User: The target is the ribonuclease VapC from an Omnitrophica bacterium, possibly just one domain of it. Where does my nanobody sit on it?

Target sequence: MIVLDTHVLIWLALIPGNLSKTASARISEESLAISAIAFLEIGHLLRKGRLKISATLTEFVNSLIETYEIEVIPLTPEIVEISIALLPEVNADPADRIIAASAIYLNAPLVTKDKNLRKAKIVSTVW

Starting nanobody: DVQLQASGGGSVQAGGSLRLSCVASQNISSFFGVGWYRQVPGSQRERVALIFGDSIEYAGSVEGRFTISRDNAKNSIYLQMNNLKPEDSAVYYCRAVLTRAYWGQGTQVTVSS

Co-folded model of the target and the binder:
């Protein structure tokens, strides 16, 4: 199992050329998971016009999850507790910390391009 | 209600080729995702290939040998299988995703050494 950050999920769906060779290979070989917080992030990108699709948020996200058979990880108290404990080392916005915490909770690698997470070694990362 | 009819299976010697076809009962141009899965008796169904929008993914065991394509004008999904190996023997199922997944009945592929 591997956890995708929100940008990796978007690139997988829309711009697969942005994925590294290593990330692409792991995505094709492993079961996939995402944090439910990624839905909020996608919604904000659509509202701001930073992401454009010819479908509703619900249609796009549900089709993406169903097509790739992605497991959706809920926001749980255990994951929130882990996300808080990442401060101050990971002083990212709450969504990025929740995504990293979800990967930690599952004992699963996080697929991310974020250099700070990859160097911090608080979560196993793939890029 | 979407119905999928898979065909093109059969027996072939190792190193051979087959082309699987899957015809949908309605227009599939609105479907975000299409794919092929395979299952050996006693095992879980495994994803072989998928298309989502412009993205194409393959299982590592078939990459470079198999090619998925779709033809929306013909309501069809294809799997070209080259350099077949005995471990490719399985029942192959096509899948199409709109709001939910729809499955074909399956077509048997048997690769003899």
């Amino acid at each position: 199992m591997i956890v995708l950050d929100t940008h990796v999920l978007i690139w997988l769906a829309l711009i697969p050329g942005n994925l590294s060779k290593t990330a692409s290979a792991r995505i094709s070989e492993e079961s996939l998971a995402i944090s439910a917080i990624a839905f909020l992030e996608i919604g904000h990108l659509l509202r701001k016009g930073r992401l454009k699709i010819s479908a509703t948020l619900t249609e796009f996200v549900n089709s993406l999850i169903e097509t790739y058979e992605i497991e959706v990880i809920p926001l749980t108290p255990e994951i929130v507790e882990i996300s808080i404990a990442l401060l101050p080392e990971v002083n990212a916005d709450p969504a990025d910390r929740i995504i990293a915490a979800s990967a930690i909770y599952l004992n699963a690698p996080l697929v991310t391009k974020d250099k700070n997470l990859r160097k911090a070694k608080i979560v196993s990362t793939v890029w | 209600d979407v119905q999928l009819q898979a065909s093109g299976g059969g027996s072939v010697q190792a190193g051979g080729s087959l082309r699987l076809s899957c015809v949908a009962s309605q227009n599939i141009s609105s479907f975000f995702g299409v794919g092929w899965y395979r299952q050996v008796p006693g095992s879980q169904r495994e994803r072989v290939a998928l298309i989502f929008g412009d993205s194409i993914e393959y299982a590592g065991s078939v990459e470079g040998r198999f090619t998925i394509s779709r033809d929306n004008a013909k309501n069809s999904i294809y799997l070209q299988m080259n350099n077949l190996k005995p471990e490719d023997s399985a029942v192959y199922y096509c899948r199409a995703v709109l709001t939910r997944a729809y499955w074909g009945q399956g077509t048997q592929v048997t690769v003899s050494s």

Reply: It covers a mostly helical site, centered on target residues T58 to E69, with A13 and P16 alongside. The binder's CDR2 lies against target F60, L64 and Y68, its CDR3 meets S63 and E66, and its framework reaches E69. Numbering is sequential along each chain, with no antibody scheme. All structures and binding effects here are computed, not measured, and may be mistaken.

User: Call the best design so far the reference. What does S to N at position 55 of the binder do?

Reply: It gives a predicted gain and becomes the reference. This CDR2 residue stays against target P16 but trades a hydrogen bond to the L12 backbone for one to Y68. The longer amide may reach the tyrosine more easily.

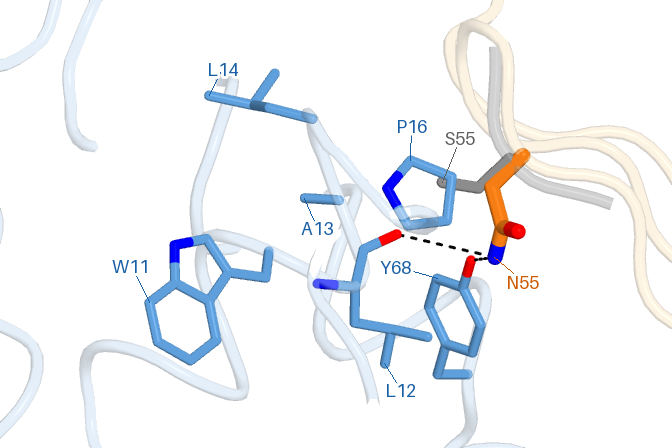
S to N at position 55, with the old side chain gray, the new one orange, and target residues including L12, P16 and Y68 blue. Dashes in these pictures mark polar contacts in a single prediction; some don't hold up in repeat predictions, and the text doesn't count them.

User: And T to L at position 99?

Reply: Predicted binding is weaker, so threonine stays. In CDR3, leucine keeps the contact with target E59 and adds T58, which leaves the loss unexplained.

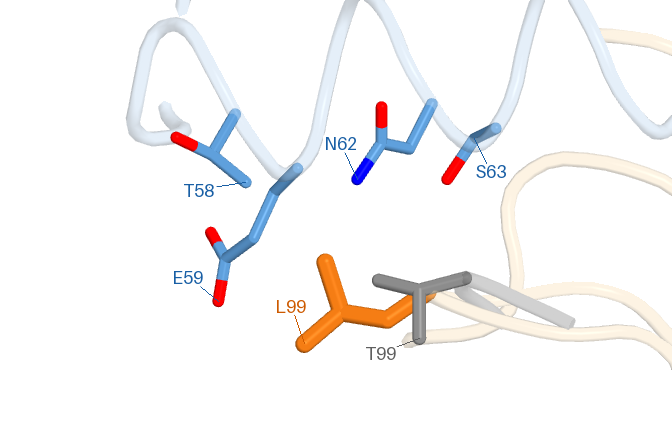
T to L at position 99, near target T58, E59, N62 and S63.

User: What about N to S at position 55 with R to L at position 100?

Reply: The predicted loss is large, and the mutant is dropped. In the reference, binder N55 bonds to target Y68, while binder R100 only grazes E66. The mutant cannot be placed reliably. Undoing the earlier gain probably contributes, but the share of each mutation is unknown.

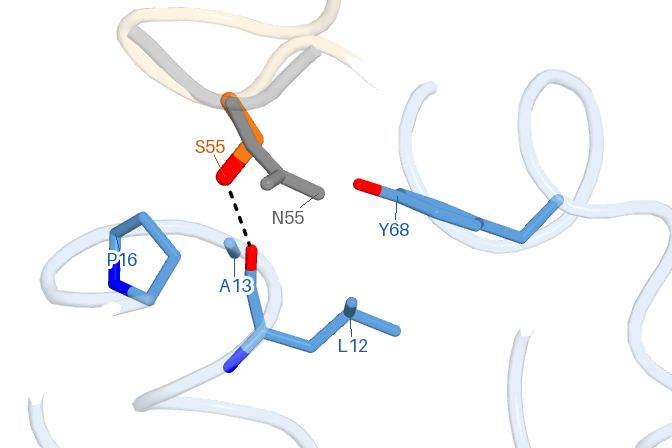
N to S at position 55, near target L12, P16 and Y68.

User: How does L to V at position 98 fare?

Reply: It is computed to be unfavorable, so leucine remains. Either CDR3 residue bonds to target S63 through its backbone. Binder R47 loses a hydrogen bond to the target T67 backbone, so the effect may be indirect.

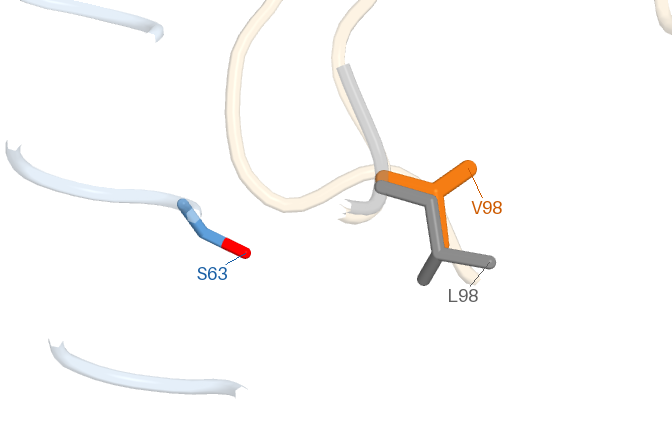
L to V at position 98, beside target S63.

User: G to A at position 33?

Reply: The modelled interface deteriorates, and glycine stays. This CDR1 glycine just brushes target T67, whereas alanine rests against it. Binder Y37 and R47 lose their hydrogen bond and salt bridge to target E69, suggesting that even a methyl group shifts how the nanobody sits.

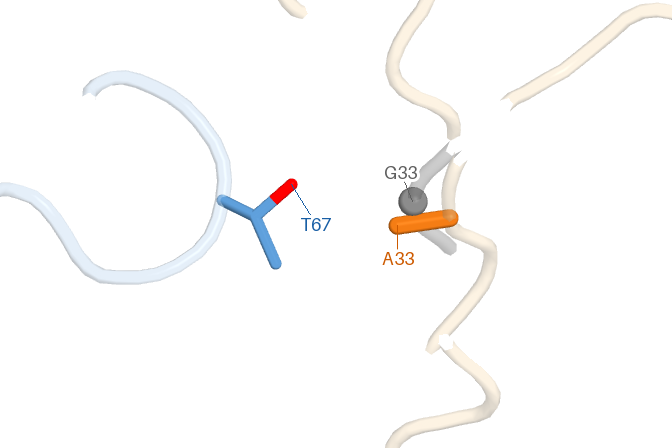
G to A at position 33, beside target T67.

User: What happens with T to M at position 99?

Reply: Predicted binding is improved, and M99 carries forward. It retains target E59, adds N62 and forms a backbone hydrogen bond to S63. Its flexible, unbranched chain may settle along the helix better than threonine or leucine.

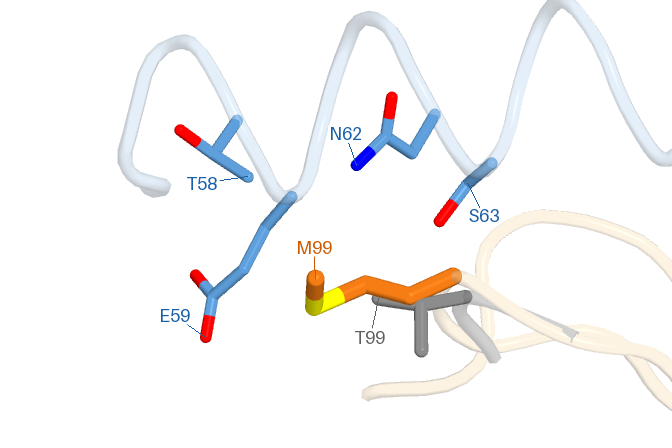
T to M at position 99, near target E59, N62 and S63.

User: F to L at position 32, together with E to M at position 57?

Reply: The pair brings a predicted gain, and both are kept. In CDR1, phenylalanine touches target A55, E59, F60 and S63, while leucine retains only S63. In CDR2, methionine lies against target I27, S28 and Y68, which glutamate hardly reaches. Binder N55 also gains a bond to the target L12 backbone. An uncharged residue may suit position 57, but neither mutation is tested alone.

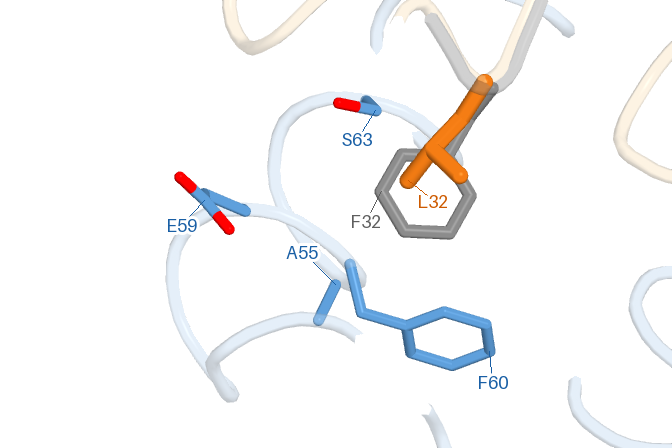
F to L at position 32, near target A55, E59, F60 and S63.

User: And L to F at position 32 with G to I at position 33?

Reply: Predicted binding is much weaker, so the reference stands. Its L32 touches target S63 and its G33 skims T67, but the mutant has no dependable bound model. Given the alanine result, crowding by isoleucine is plausible.

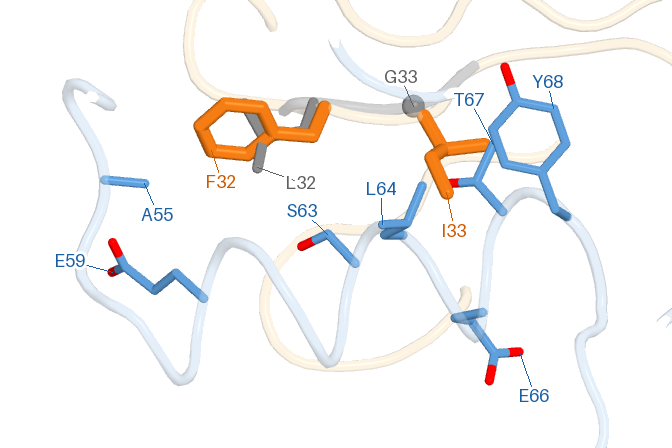
L to F at position 32 and G to I at position 33, overlaid on the earlier design's pose near target S63 and T67.

User: What about M to Q at position 57 and M to G at position 99?

Reply: Predicted binding is essentially unchanged, and both methionines stay. Glutamine keeps target S28 and Y68 but loses I27. Glycine gives up target E59 and N62 yet preserves the backbone bond to S63. Side-chain packing at 99 may therefore be dispensable, unless the mutations offset each other.

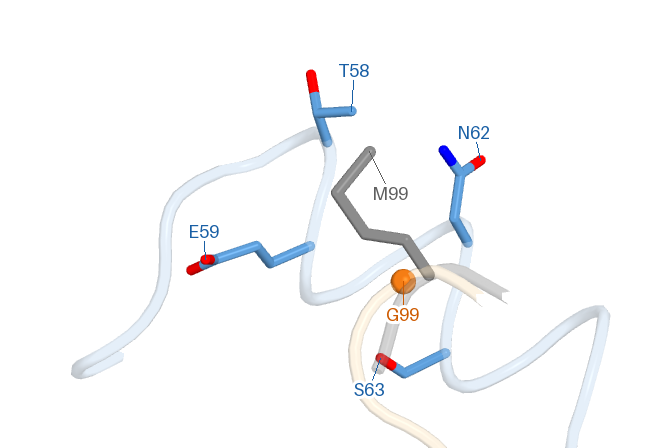
M to G at position 99, near target E59, N62 and S63.

User: F to W at position 52 with L to Q at position 98?

Reply: This is computed to be highly unfavorable and is discarded. Binder F52 normally nestles among target A13, F60, S63, L64, T67 and Y68, and binder L98 touches E59. No trustworthy placement emerges for the mutant. Tryptophan may be too bulky, though glutamine could also contribute.

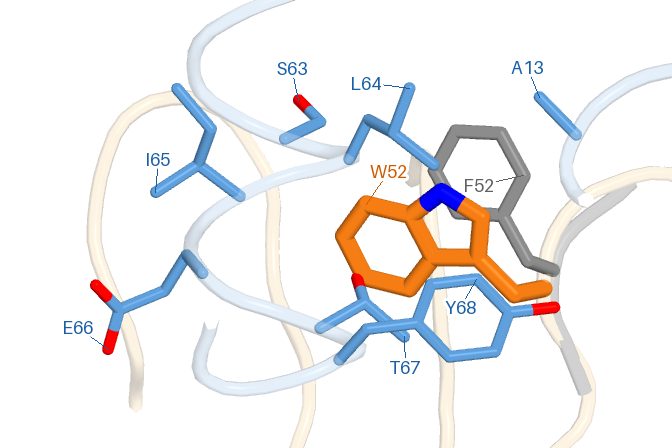
F to W at position 52, overlaid on the earlier design's pose near target A13, L64, T67 and Y68.

User: How about G to L at position 53?

Reply: The modelled interface improves, and L53 joins the reference. Glycine has no consistent partner, while leucine reaches from CDR2 to brush target A13, L14 and F60. Covering these nonpolar residues may help. The contacts explain the gain only partly, since binder R47 loses its salt bridge to target E69 and binder N55 its bond to L12.

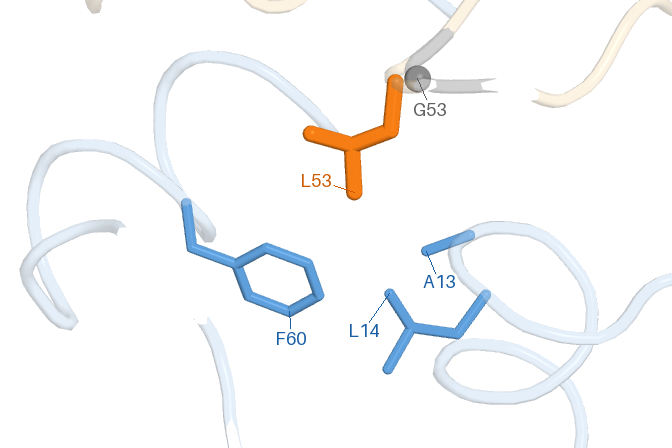
G to L at position 53, near target A13, L14 and F60.

User: M to Y at position 57 plus M to L at position 99?

Reply: Predicted binding is sharply reduced, and neither is kept. Tyrosine holds target Y68 but loses S28, while leucine holds target T58, E59 and the S63 bond but loses N62. Leucine's earlier result suggests a poor fit at 99, though tyrosine may share the cost.

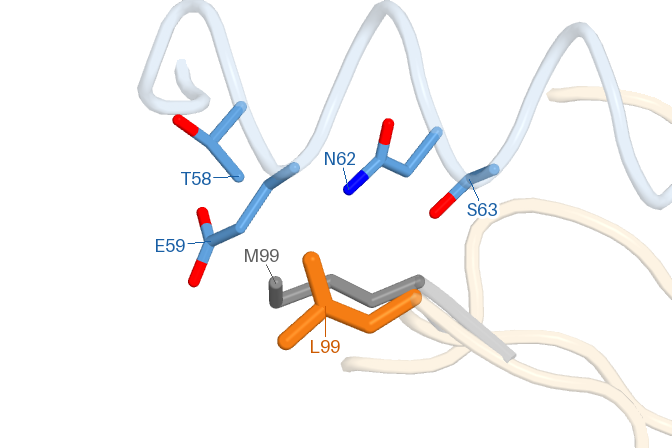
M to L at position 99, near target T58, E59, N62 and S63.

User: What of G to L at position 33 with L to H at position 53?

Reply: A large predicted loss leaves the reference in place. Binder G33 lightly touches target T67, and binder L53 skims A13, L14 and F60, but the mutant's placement is too uncertain to compare. Crowding at 33 again seems likely, and polar histidine may be a further burden.

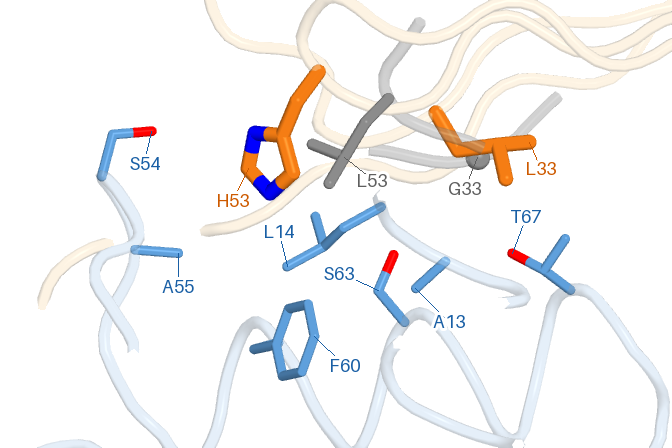
L to H at position 53 and G to L at position 33, near target A13, L14, F60 and T67.

User: F to H at position 52?

Reply: Predicted binding is far weaker, so phenylalanine stays. Histidine hydrogen-bonds to target S63 and the L64 backbone but loses A13 and F60, and binder M99 loses its backbone bond to S63. New polar bonds apparently cannot replace a nonpolar ring in this largely hydrophobic patch.

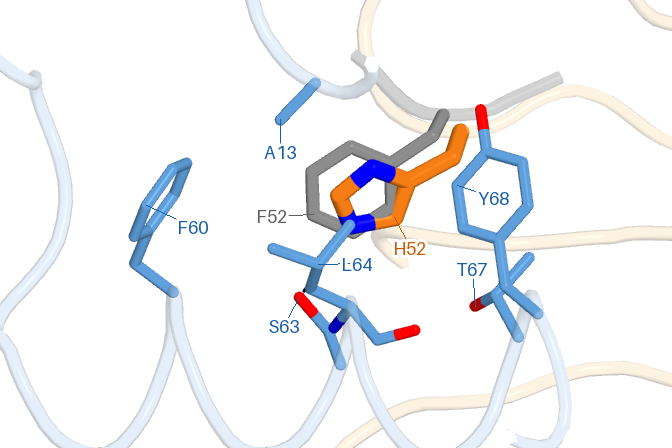
F to H at position 52, among target A13, F60, S63 and L64.

User: And I to F at position 51 with F to Y at position 52?

Reply: The modelled interface deteriorates greatly, and both are dropped. Either residue at 51 only grazes target T67. Tyrosine keeps most of the ring contacts but replaces packing against target F60 with hydrogen bonds to its backbone and to S63. Binder M99 again loses its S63 bond, so the hydroxyl may compete for that serine, although an effect from 51 remains possible.

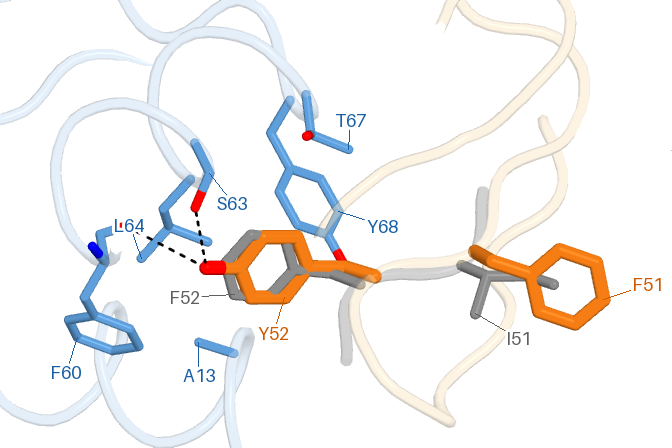
F to Y at position 52 and I to F at position 51, near target F60, S63 and T67.

User: I to L at position 28 with I to P at position 56?

Reply: The pair is computed to be favorable and becomes the reference. Neither position, in CDR1 and CDR2 respectively, has a stable target contact before or after. The salt bridge to target E69 passes from binder R45 to R47. Proline might stiffen its loop, but the contacts do not establish a cause.

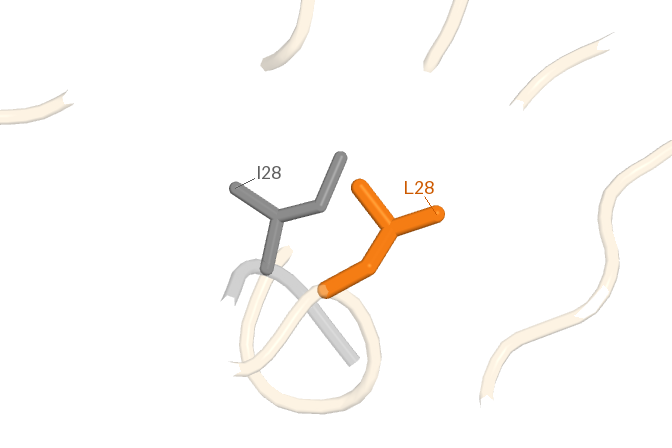
I to L at position 28, with no target residue close enough to show.

User: What does F to H at position 52 do in this reference?

Reply: It again gives a large predicted loss and is rejected. Histidine makes the same polar bonds while giving up target A13 and F60, and the bond from binder M99 to target S63 disappears. The repetition supports a preference for phenylalanine.

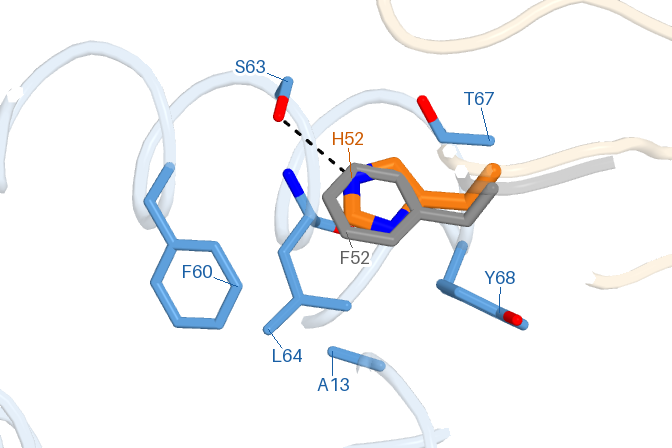
F to H at position 52, among target A13, F60, S63 and Y68.

User: L to I at position 50 and Y to I at position 58?

Reply: Predicted binding is about the same, so the reference holds. In CDR2, isoleucine at 50 covers target T67 and Y68 as leucine does, and either residue at 58 scarcely meets target S28. Similar nonpolar packing probably accounts for the tolerance.

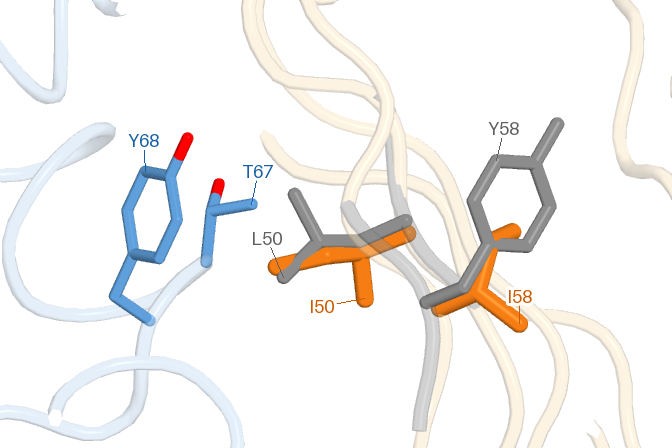
L to I at position 50 and Y to I at position 58, with target T67 and Y68.

User: Y to T at position 58 with M to Y at position 99?

Reply: There is no clear predicted gain or loss, and neither is adopted. Position 58 remains marginal to target S28. Tyrosine at 99 reproduces methionine's contacts with target T58, E59 and N62 and its backbone bond to S63, suggesting there is room for a ring.

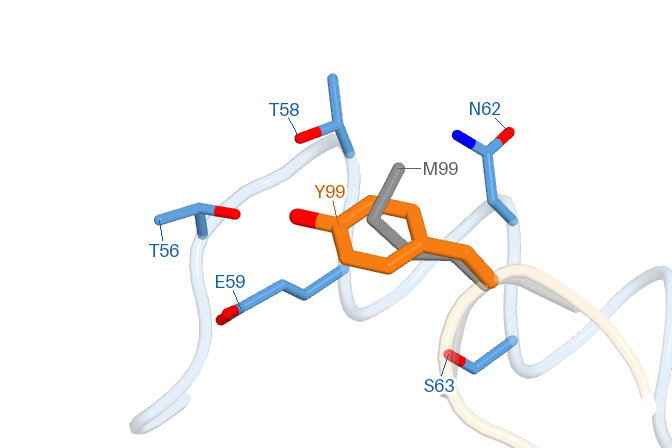
M to Y at position 99, near target T58, E59, N62 and S63.

User: Which design is best overall?

Reply: It is the current reference: DVQLQASGGGSVQAGGSLRLSCVASQNLSSFLGVGWYRQVPGSQRERVALIFLDNPMYAGSVEGRFTISRDNAKNSIYLQMNNLKPEDSAVYYCRAVLMRAYWGQGTQVTVSS

It carries L28, L32, L53, N55, P56, M57 and M99. Its predicted binding is far stronger than that of the starting nanobody, and its interface is modelled with confidence.

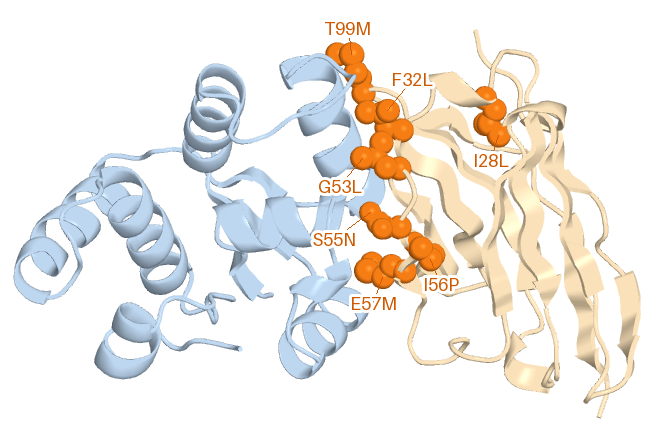
The whole final complex, with the target pale blue, the binder pale orange and side chains that differ from the start as orange spheres.

User: What does this target want from a binder?

Reply: The predictions favor phenylalanine at binder position 52, against target A13, F60, L64 and Y68, with leucine or isoleucine at 50 beside it. Around that core they favor leucine at 53 and asparagine at 55, near target P16. Binder L32 with M57, and L28 with P56, are supported only as pairs.

The modelled polar anchors are binder Y37 and R47 on target E69, and binder R95 on target E66, though none is tested by mutation. In CDR3, leucine is preferred to valine at 98. Position 99 bonds through its backbone to target S63 and does well as methionine, with glycine and tyrosine tolerated in paired mutants.

The predictions argue against leucine at 99, against enlarging glycine 33 beside target T67, and strongly against histidine at 52. Tyrosine and tryptophan at 52 also look risky, although each appears only alongside another mutation.